Reshaping a Minibinder for a Lipocalin-like Protein

The binder covers a stretch of β-sheet, with the neighboring loops and part of a helix, on a lipocalin-like domain-containing protein from Actinomycetes. It has 72 residues and lays a short strand along one of the target's strands, while its second helix rests on the face of the sheet.

Target sequence: MATVRVLRVDDHDEGDSMGSNAFSDFSGTYELAGSDKYEEYLEAIDADATSRAAASGQLKIKQEGDHYTLRTTTPTETTVSQFTLGQEYVETDDRDRRTQGIGRRDGNRIIMQLRRGAVEMTVVRTLDDETLTAVFHSGNVTATRNYRRLSDG

Starting binder: NPPPSTEEELRRQFEEFVRRLRAGDPDAYDFLADIARENGIQSNYQKVPANPTDEDLERLFERMLAQFRRQQ

This is the structural model for those sequences.
């Protein structure tokens, strides 16, 4: 799915909130705890129907070294997206539009740079303790989503 | 002759994904991601309808196979 922007409803991943590699594991299941301007962001990037529907989905991240797998689950579908830091990837959305992306890691942050034609997007995910904060930027719009990592108690 | 073990391996891996999915294995989608990664499939996004029909799964496999061939 050239929907790395579409998959920004899938919220990518990063980093080292504790200053060591042992604390940088983004793996987990995340529930949305707060959202600001995300609908405006989706409009600004002309997000496809899947991405808009997935905005309320549960996010699961699996980190294996530099490789990241993101799964978003809704009642109607599951989407699976993945990338390796430093390696360019391409996703194709519901309208056959192709988005090229690349991610890099900076401490406790994963920074995704994405482009579909003239639309450029940046997504920064910061993991701090049990809170994952995703900041989405395109054009004049900056949106923020906050997630809480689910725990046993 | 295409190297049958490579496309045959992809098909067997996909059939195992379907088996896990039908069995309700919560890790089935992680296995699907592993299949794509191990076979160099360039489009890193897969969409699977809830309760997919056999036709849905055939279409997904055909997409993955086309992506696999594009990477060869």
């Amino acid at each position: 799915m050239a929907t790395v922007r579409v998959l920004r409803v899938d919220d990518h991943d990063e980093g080292d909130s504790m200053g060591s590699n042992a604390f940088s594991d983004f793996s987990g299941t995340y529930e949305l705890a707060g959202s600001d301007k995300y609908e405006e962001y989706l409009e600004a990037i002309d997000a496809d129907a899947t991405s808009r529907a997935a905005a309320s989905g549960q996010l699961k991240i699996k980190q294996e070294g530099d490789h990241y797998t993101l799964r978003t689950t809704t009642p109607t579908e599951t989407t699976v997206s993945q990338f390796t830091l430093g390696q360019e990837y391409v996703e194709t959305d519901d309208r056959d539009r192709r988005t090229q992306g690349i991610g890099r890691r900076d401490g406790n942050r994963i920074i995704m740079q994405l482009r579909r034609g003239a639309v450029e997007m940046t997504v920064v995910r910061t993991l701090d303790d049990e809170t994952l904060t995703a900041v989405f930027h395109s054009g004049n719009v900056t949106a923020t989503r906050n997630y809480r990592r689910l725990s046993d108690g | 002759n295409p190297p049958p073990s490579t496309e045959e391996e992809l098909r067997r891996q996909f059939e195992e994904f379907v088996r896990r999915l039908r069995a309700g294995d919560p890790d089935a989608y992680d296995f699907l991601a592993d299949i794509a990664r191990e076979n160099g499939i360039q489009s890193n996004y897969q969409k699977v309808p809830a309760n997919p029909t056999d036709e849905d799964l055939e279409r997904l496999f055909e997409r993955m196979l086309a992506q696999f061939r594009r990477q060869q």

All structures and binding changes here are computed, not measured. Each variant swaps one or two binder residues in the incumbent, the best design so far, and is compared with it.

1. P49Y+R70K is expected to be a much weaker binder. Binder Pro49, on the strand, only grazes target Thr76 and Glu77, and binder Arg70, in the third helix, has no lasting contact. The variant cannot be placed reliably, so neither swap can be singled out.

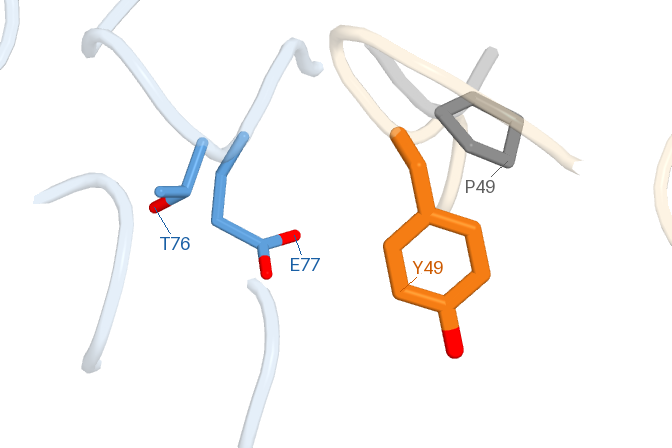
P49Y near target Thr76 and Glu77, with the old side chain gray, the new one orange and target residues blue. Dashes in these pictures mark polar contacts in a single prediction; the text goes by what most predictions agree on, which may be fewer bonds.

2. Y45R is predicted to boost binding. On the binder strand, Tyr45 lies against target Thr79 and Glu91. Arginine keeps both contacts, reaches Thr50 and Asp93, and forms salt bridges with Asp48 and Asp94. A long, positive side chain appears well matched to this acidic patch, and the variant becomes the incumbent.

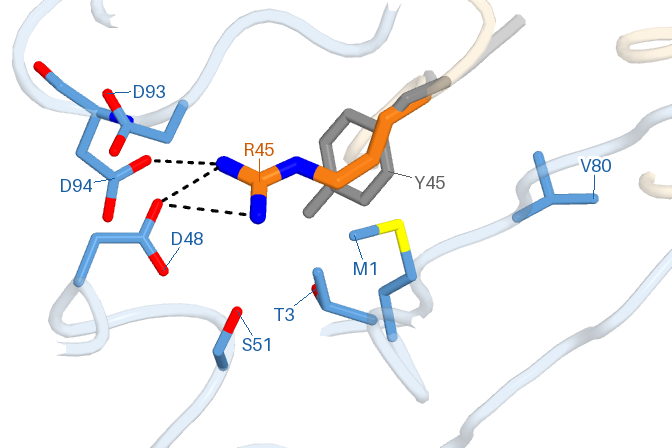
Y45R with target residues including Asp48, Ser51, Asp93 and Asp94.

3. Q42D+R45F is predicted to diminish binding. Phenylalanine gives up the salt bridges of Arg45 and rests on target Val80 instead, while binder loop residue 42 only brushes Val90 as aspartate. Binder Asn44 also loses its backbone hydrogen bonds to target Gln82 and Val90. The missing positive charge is a plausible cause, though the swaps are not separated.

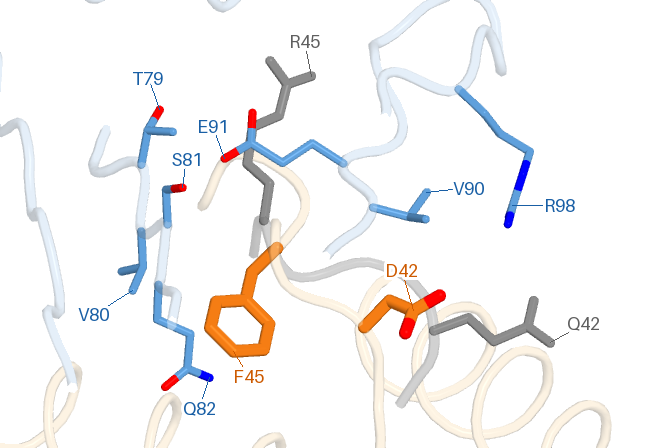
Q42D+R45F with target Val80, Gln82, Val90, Glu91 and Arg98.

4. Q46V leaves predicted binding about the same. This binder strand position pairs with target Val80 through the backbone, a bond that valine keeps while adding side-chain contact. Binder Arg45 gains a hydrogen bond to target Ser51, but Asn44 loses its two backbone pairings, so the changes may cancel. Gln46 stays.

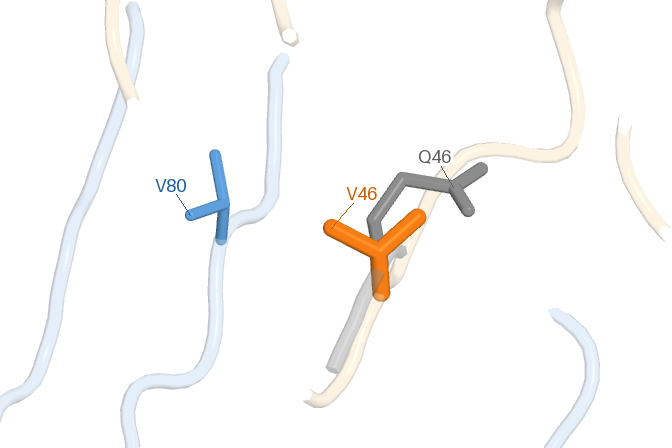
Q46V beside target Val80.

5. With Y29Q, the design is expected to be a far weaker binder. Tyr29, in the binder's second helix, sits against target Arg71 and Thr78, and with glutamine no dependable complex emerges. The broad aromatic ring probably helps seat the helix on the sheet in a way that a slimmer, flexible amide cannot.

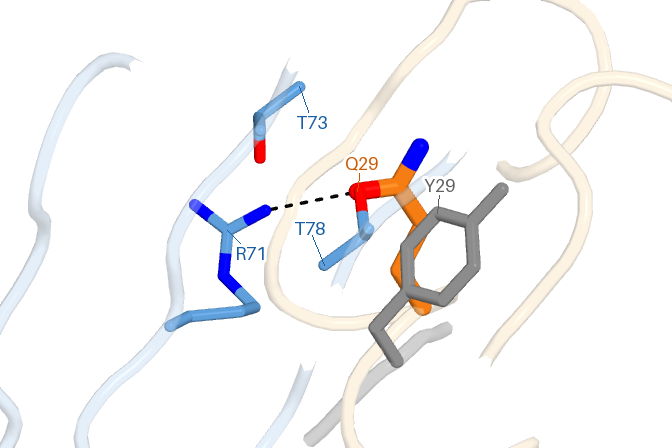
Y29Q with target Arg71, Thr73 and Thr78.

6. D34M+V48A is predicted to diminish binding. Methionine in the second helix removes a like-charge pairing with target Glu64 but finds no lasting contact. Alanine keeps the strand's backbone bond to target Thr78, while binder Lys47 loses touch with target Glu77. Valine favors β-strands more than alanine does, which may matter here.

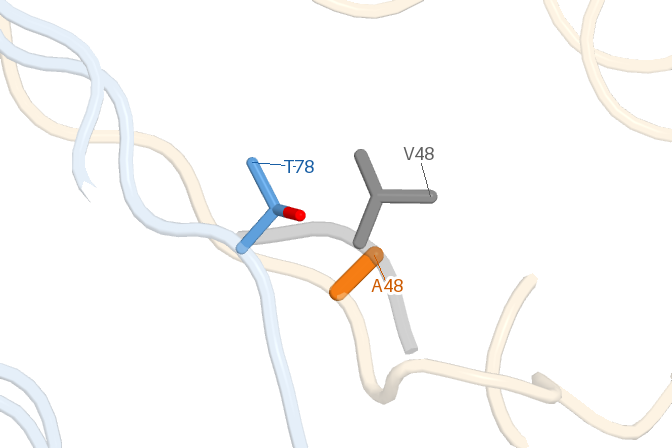
V48A beside target Thr78.

7. P26E makes little difference to predicted binding. This residue of the second helix hydrogen-bonds to target Arg71 through its backbone, which works with either side chain. The incumbent is unchanged.

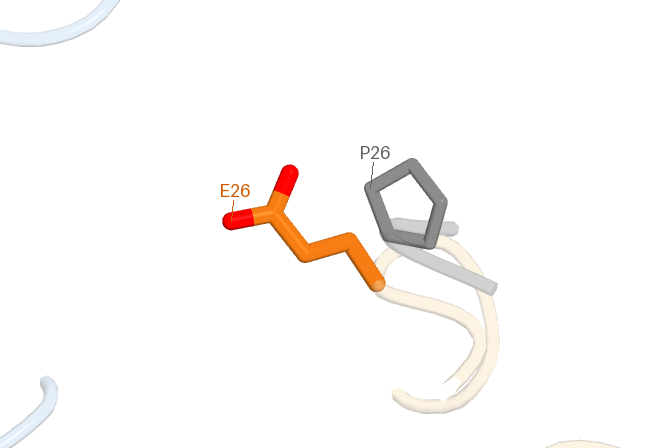
P26E, with no target residue close enough to be drawn.

8. D34N+V48T is expected to be a weaker binder. Asparagine removes the negative charge near target Glu64, and threonine keeps the backbone bond to target Thr78. Binder Ala33 trades its hydrogen bond to target Gln82 for simple contact. Threonine also suits strands, so strand preference cannot explain both this variant and variant 6; their shared loss of Asp34 or Val48 could.

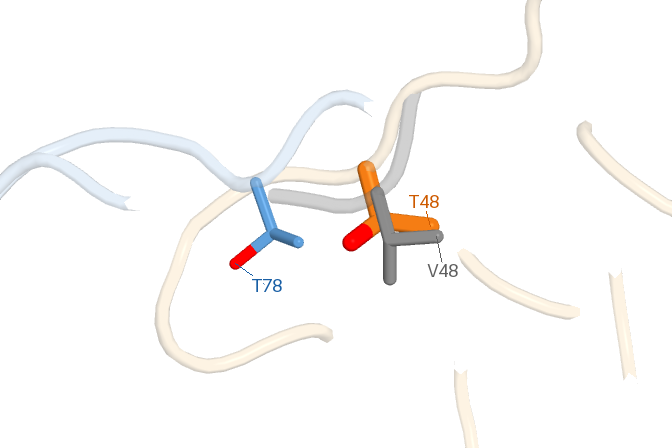
V48T beside target Thr78.

9. R45M+P49G is predicted to diminish binding sharply. Methionine is long but cannot form the salt bridges of Arg45 with target Asp48 and Asp94, and glycine may loosen the binder strand where proline stiffens it. Either could contribute, and the variant's position on the target is too uncertain to tell.

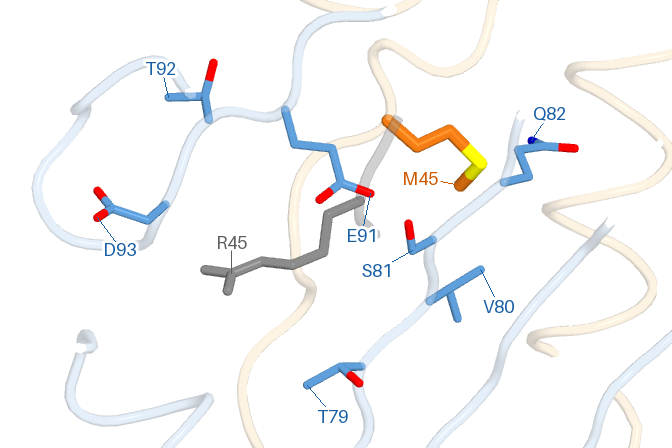
R45M with target residues including Thr79, Glu91 and Asp93.

10. A33G+R37M, both in the second helix, gives what is expected to be a weaker binder. Glycine loses the backbone hydrogen bond from Ala33 to target Gln82 and may destabilize the helix. Methionine touches target His67, Gln82 and Phe83 but lacks the hydrogen bond of Arg37 to His67. The wider contact does not seem to offset these losses.

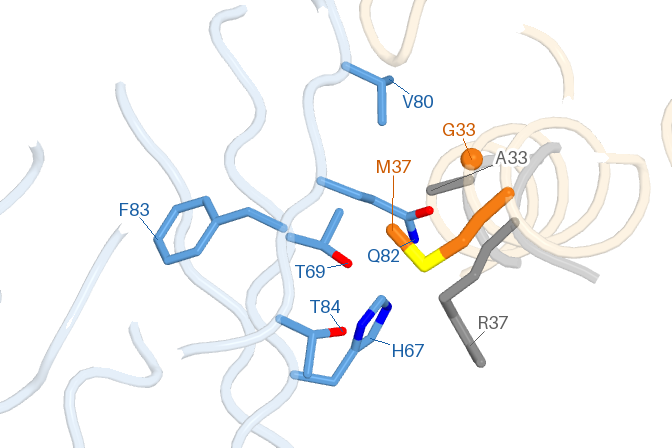
A33G+R37M with target His67, Val80, Gln82 and Phe83.

11. D27V+D30E is predicted to diminish binding greatly. The binder shifts on the target, bringing Val27 of its second helix against target Leu7 and Lys62. Residue 30 leaves Lys62 and, as glutamate, reaches His67 and Gln82 but also nears the like-charged Glu64. Binder Pro26 and Ala33 lose their hydrogen bonds, suggesting that the new contacts come at the cost of the helix's fit.

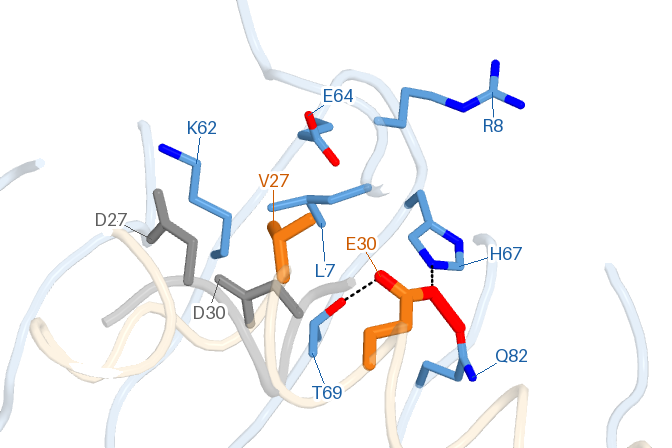
D27V+D30E with target Leu7, Lys62, Glu64, His67 and Gln82.

12. L32E+Q46E is expected to be a much weaker binder. In the incumbent, helix residue Leu32 skims target Val80 and strand residue Gln46 pairs with its backbone. The variant finds no trustworthy placement. Two negative charges near this nonpolar residue may be costly, or losing leucine may upset the binder's own fold.

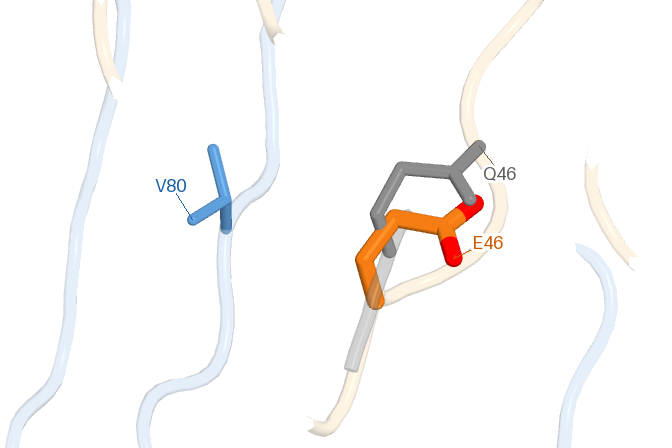
Q46E beside target Val80.

13. For A33R+R45F, the model again expects a far weaker binder. Arginine adds bulk where Ala33 lies close to target Gln82, and phenylalanine removes the charge that faces the target's aspartates. No reliable complex results. The drop exceeds that of variant 3, which also carries R45F, so crowding at position 33 may add to it.

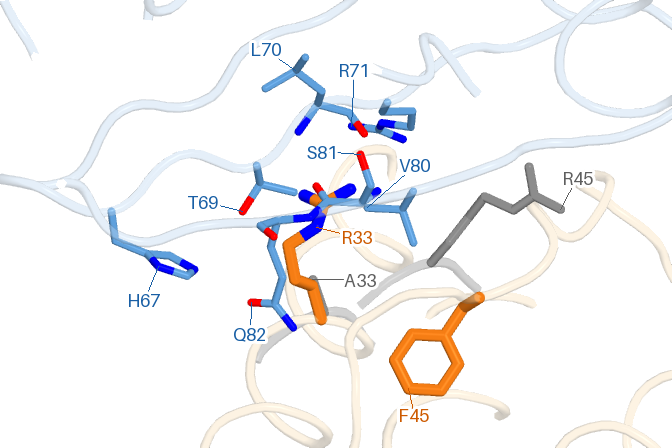
A33R+R45F laid onto the earlier design's pose, with target His67, Arg71, Val80 and Gln82.

14. Q42D+S43N is predicted to boost binding. In the binder loop before the strand, Gln42 only grazes target Val90 and Arg98, whereas Asp42 forms a salt bridge with Arg98. Asn43 keeps serine's hydrogen bond to the backbone of target Thr92 and also nestles against that residue. Asp42 makes no such bridge in variant 3, so its effect seems to depend on its neighbors. Both swaps enter the incumbent.

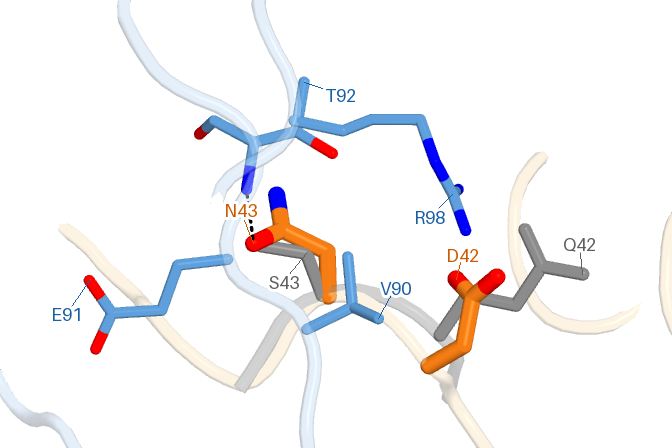
Q42D+S43N with target Val90, Glu91, Thr92 and Arg98.

15. P26Q+M64F is expected to be a stronger binder. Glutamine keeps the backbone bond to target Arg71, and residue 64, in the binder's third helix, has no lasting target contact before or after. Binder Asp30 even loses a salt bridge to Arg71. The contacts do not explain the gain, but both swaps are carried forward.

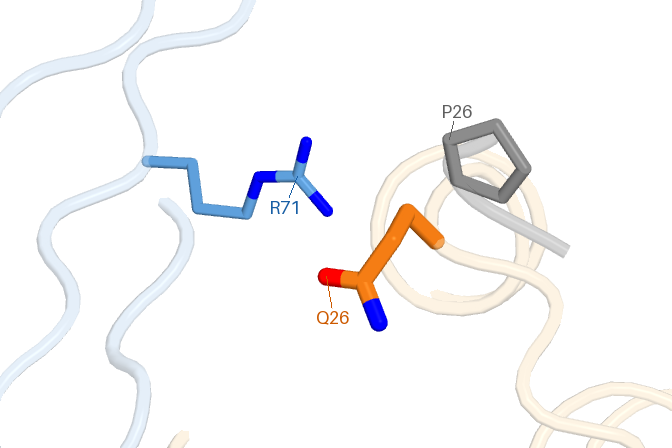
P26Q beside target Arg71.

16. Q26E leaves predicted binding essentially level. Glutamate retains the backbone bond to target Arg71 and adds a salt bridge to target Lys60. That bridge may be too exposed to water to add much, and Gln26 stays.

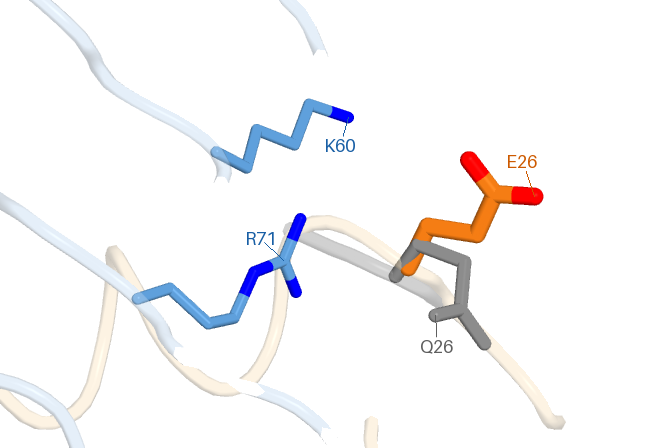
Q26E with target Lys60 and Arg71.

17. R12A has no clear effect on predicted binding. Neither side chain at this position in the binder's first helix engages the target steadily, although binder Arg37 gains a hydrogen bond to target His67. The incumbent keeps Arg12.

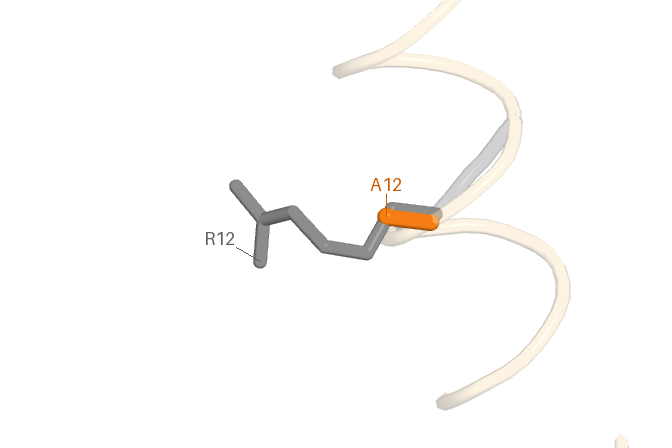
R12A, with no target residue near enough to be drawn.

18. N44D is predicted to diminish binding severely. Binder loop residue Asn44 pairs with the backbones of target Gln82 and Val90, makes a further hydrogen bond to the Gln82 backbone, and lies against Gln82 and Tyr89. Aspartate holds none of these, and the binder shifts, losing the Asn43 contacts and the salt bridge from Asp30 to target Lys62. The likely reason is that asparagine's amide can donate a hydrogen bond, while aspartate's carboxylate cannot.

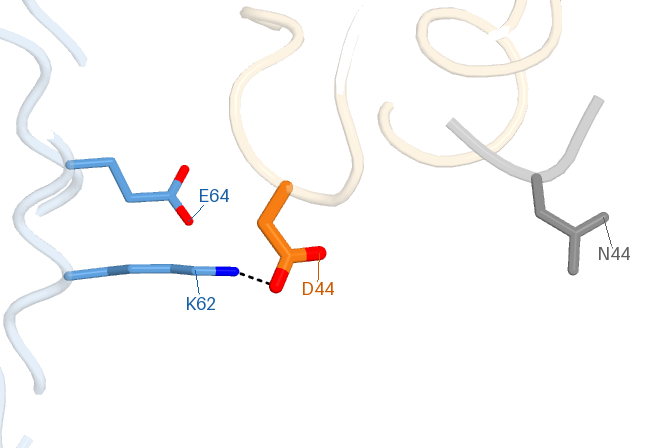
N44D with the old binder laid onto the new pose, and target Lys62 and Glu64.

19. N43H is expected to be a much weaker binder. Histidine still touches and hydrogen-bonds to target Thr92, but no longer bonds to its backbone, and binder Asp42 loses its salt bridge to target Arg98. The larger ring may push the loop out of position, which a new bond from binder Arg37 to target His67 apparently cannot offset.

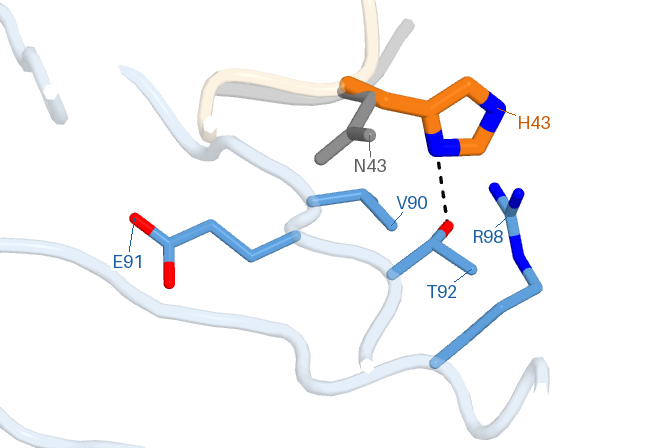
N43H with target Val90, Glu91, Thr92 and Arg98.

The overall best is variant 15, which carries P26Q+Q42D+S43N+Y45R+M64F. It is expected to be a much stronger binder than the starting design, and its interface is modelled with confidence.

Final binder: NPPPSTEEELRRQFEEFVRRLRAGDQDAYDFLADIARENGIDNNRQKVPANPTDEDLERLFERFLAQFRRQQ

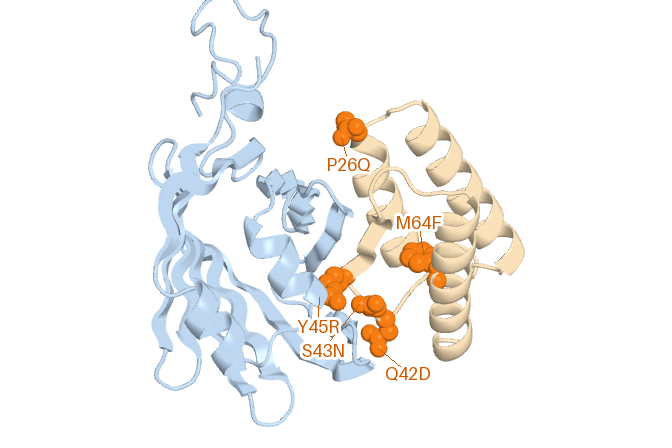
The final complex, with the target pale blue, the binder pale orange and side chains that differ from the start as orange spheres.

For this target, the predictions favor a binder whose residues 46, 48 and 50 pair with the backbone of target Val80, Thr78 and Thr76. Beside that pairing, they favor positive side chains: Arg45 reaching target Asp48 and Asp94, with Lys47 also bridging to Asp94. The preceding loop does best with Asp42 facing target Arg98, a compact polar residue at 43 against the Thr92 backbone, and Asn44 bonded to Gln82 and Val90. On the helix, the favored arrangement has aromatic Tyr29 against target Arg71 and Thr78, Asp30 by Lys62, small Ala33 by Gln82 and Arg37 by His67.

The clearest swaps to avoid are Y29Q, N44D and N43H, each predicted to be very costly on its own. Paired swaps also argue, less directly, against an uncharged residue at 45 and against altering positions 33 or 49, or 34 and 48 together. Binder positions 12, 26 and 46 tolerate the single swaps tried, and an added contact there is no guarantee of stronger predicted binding.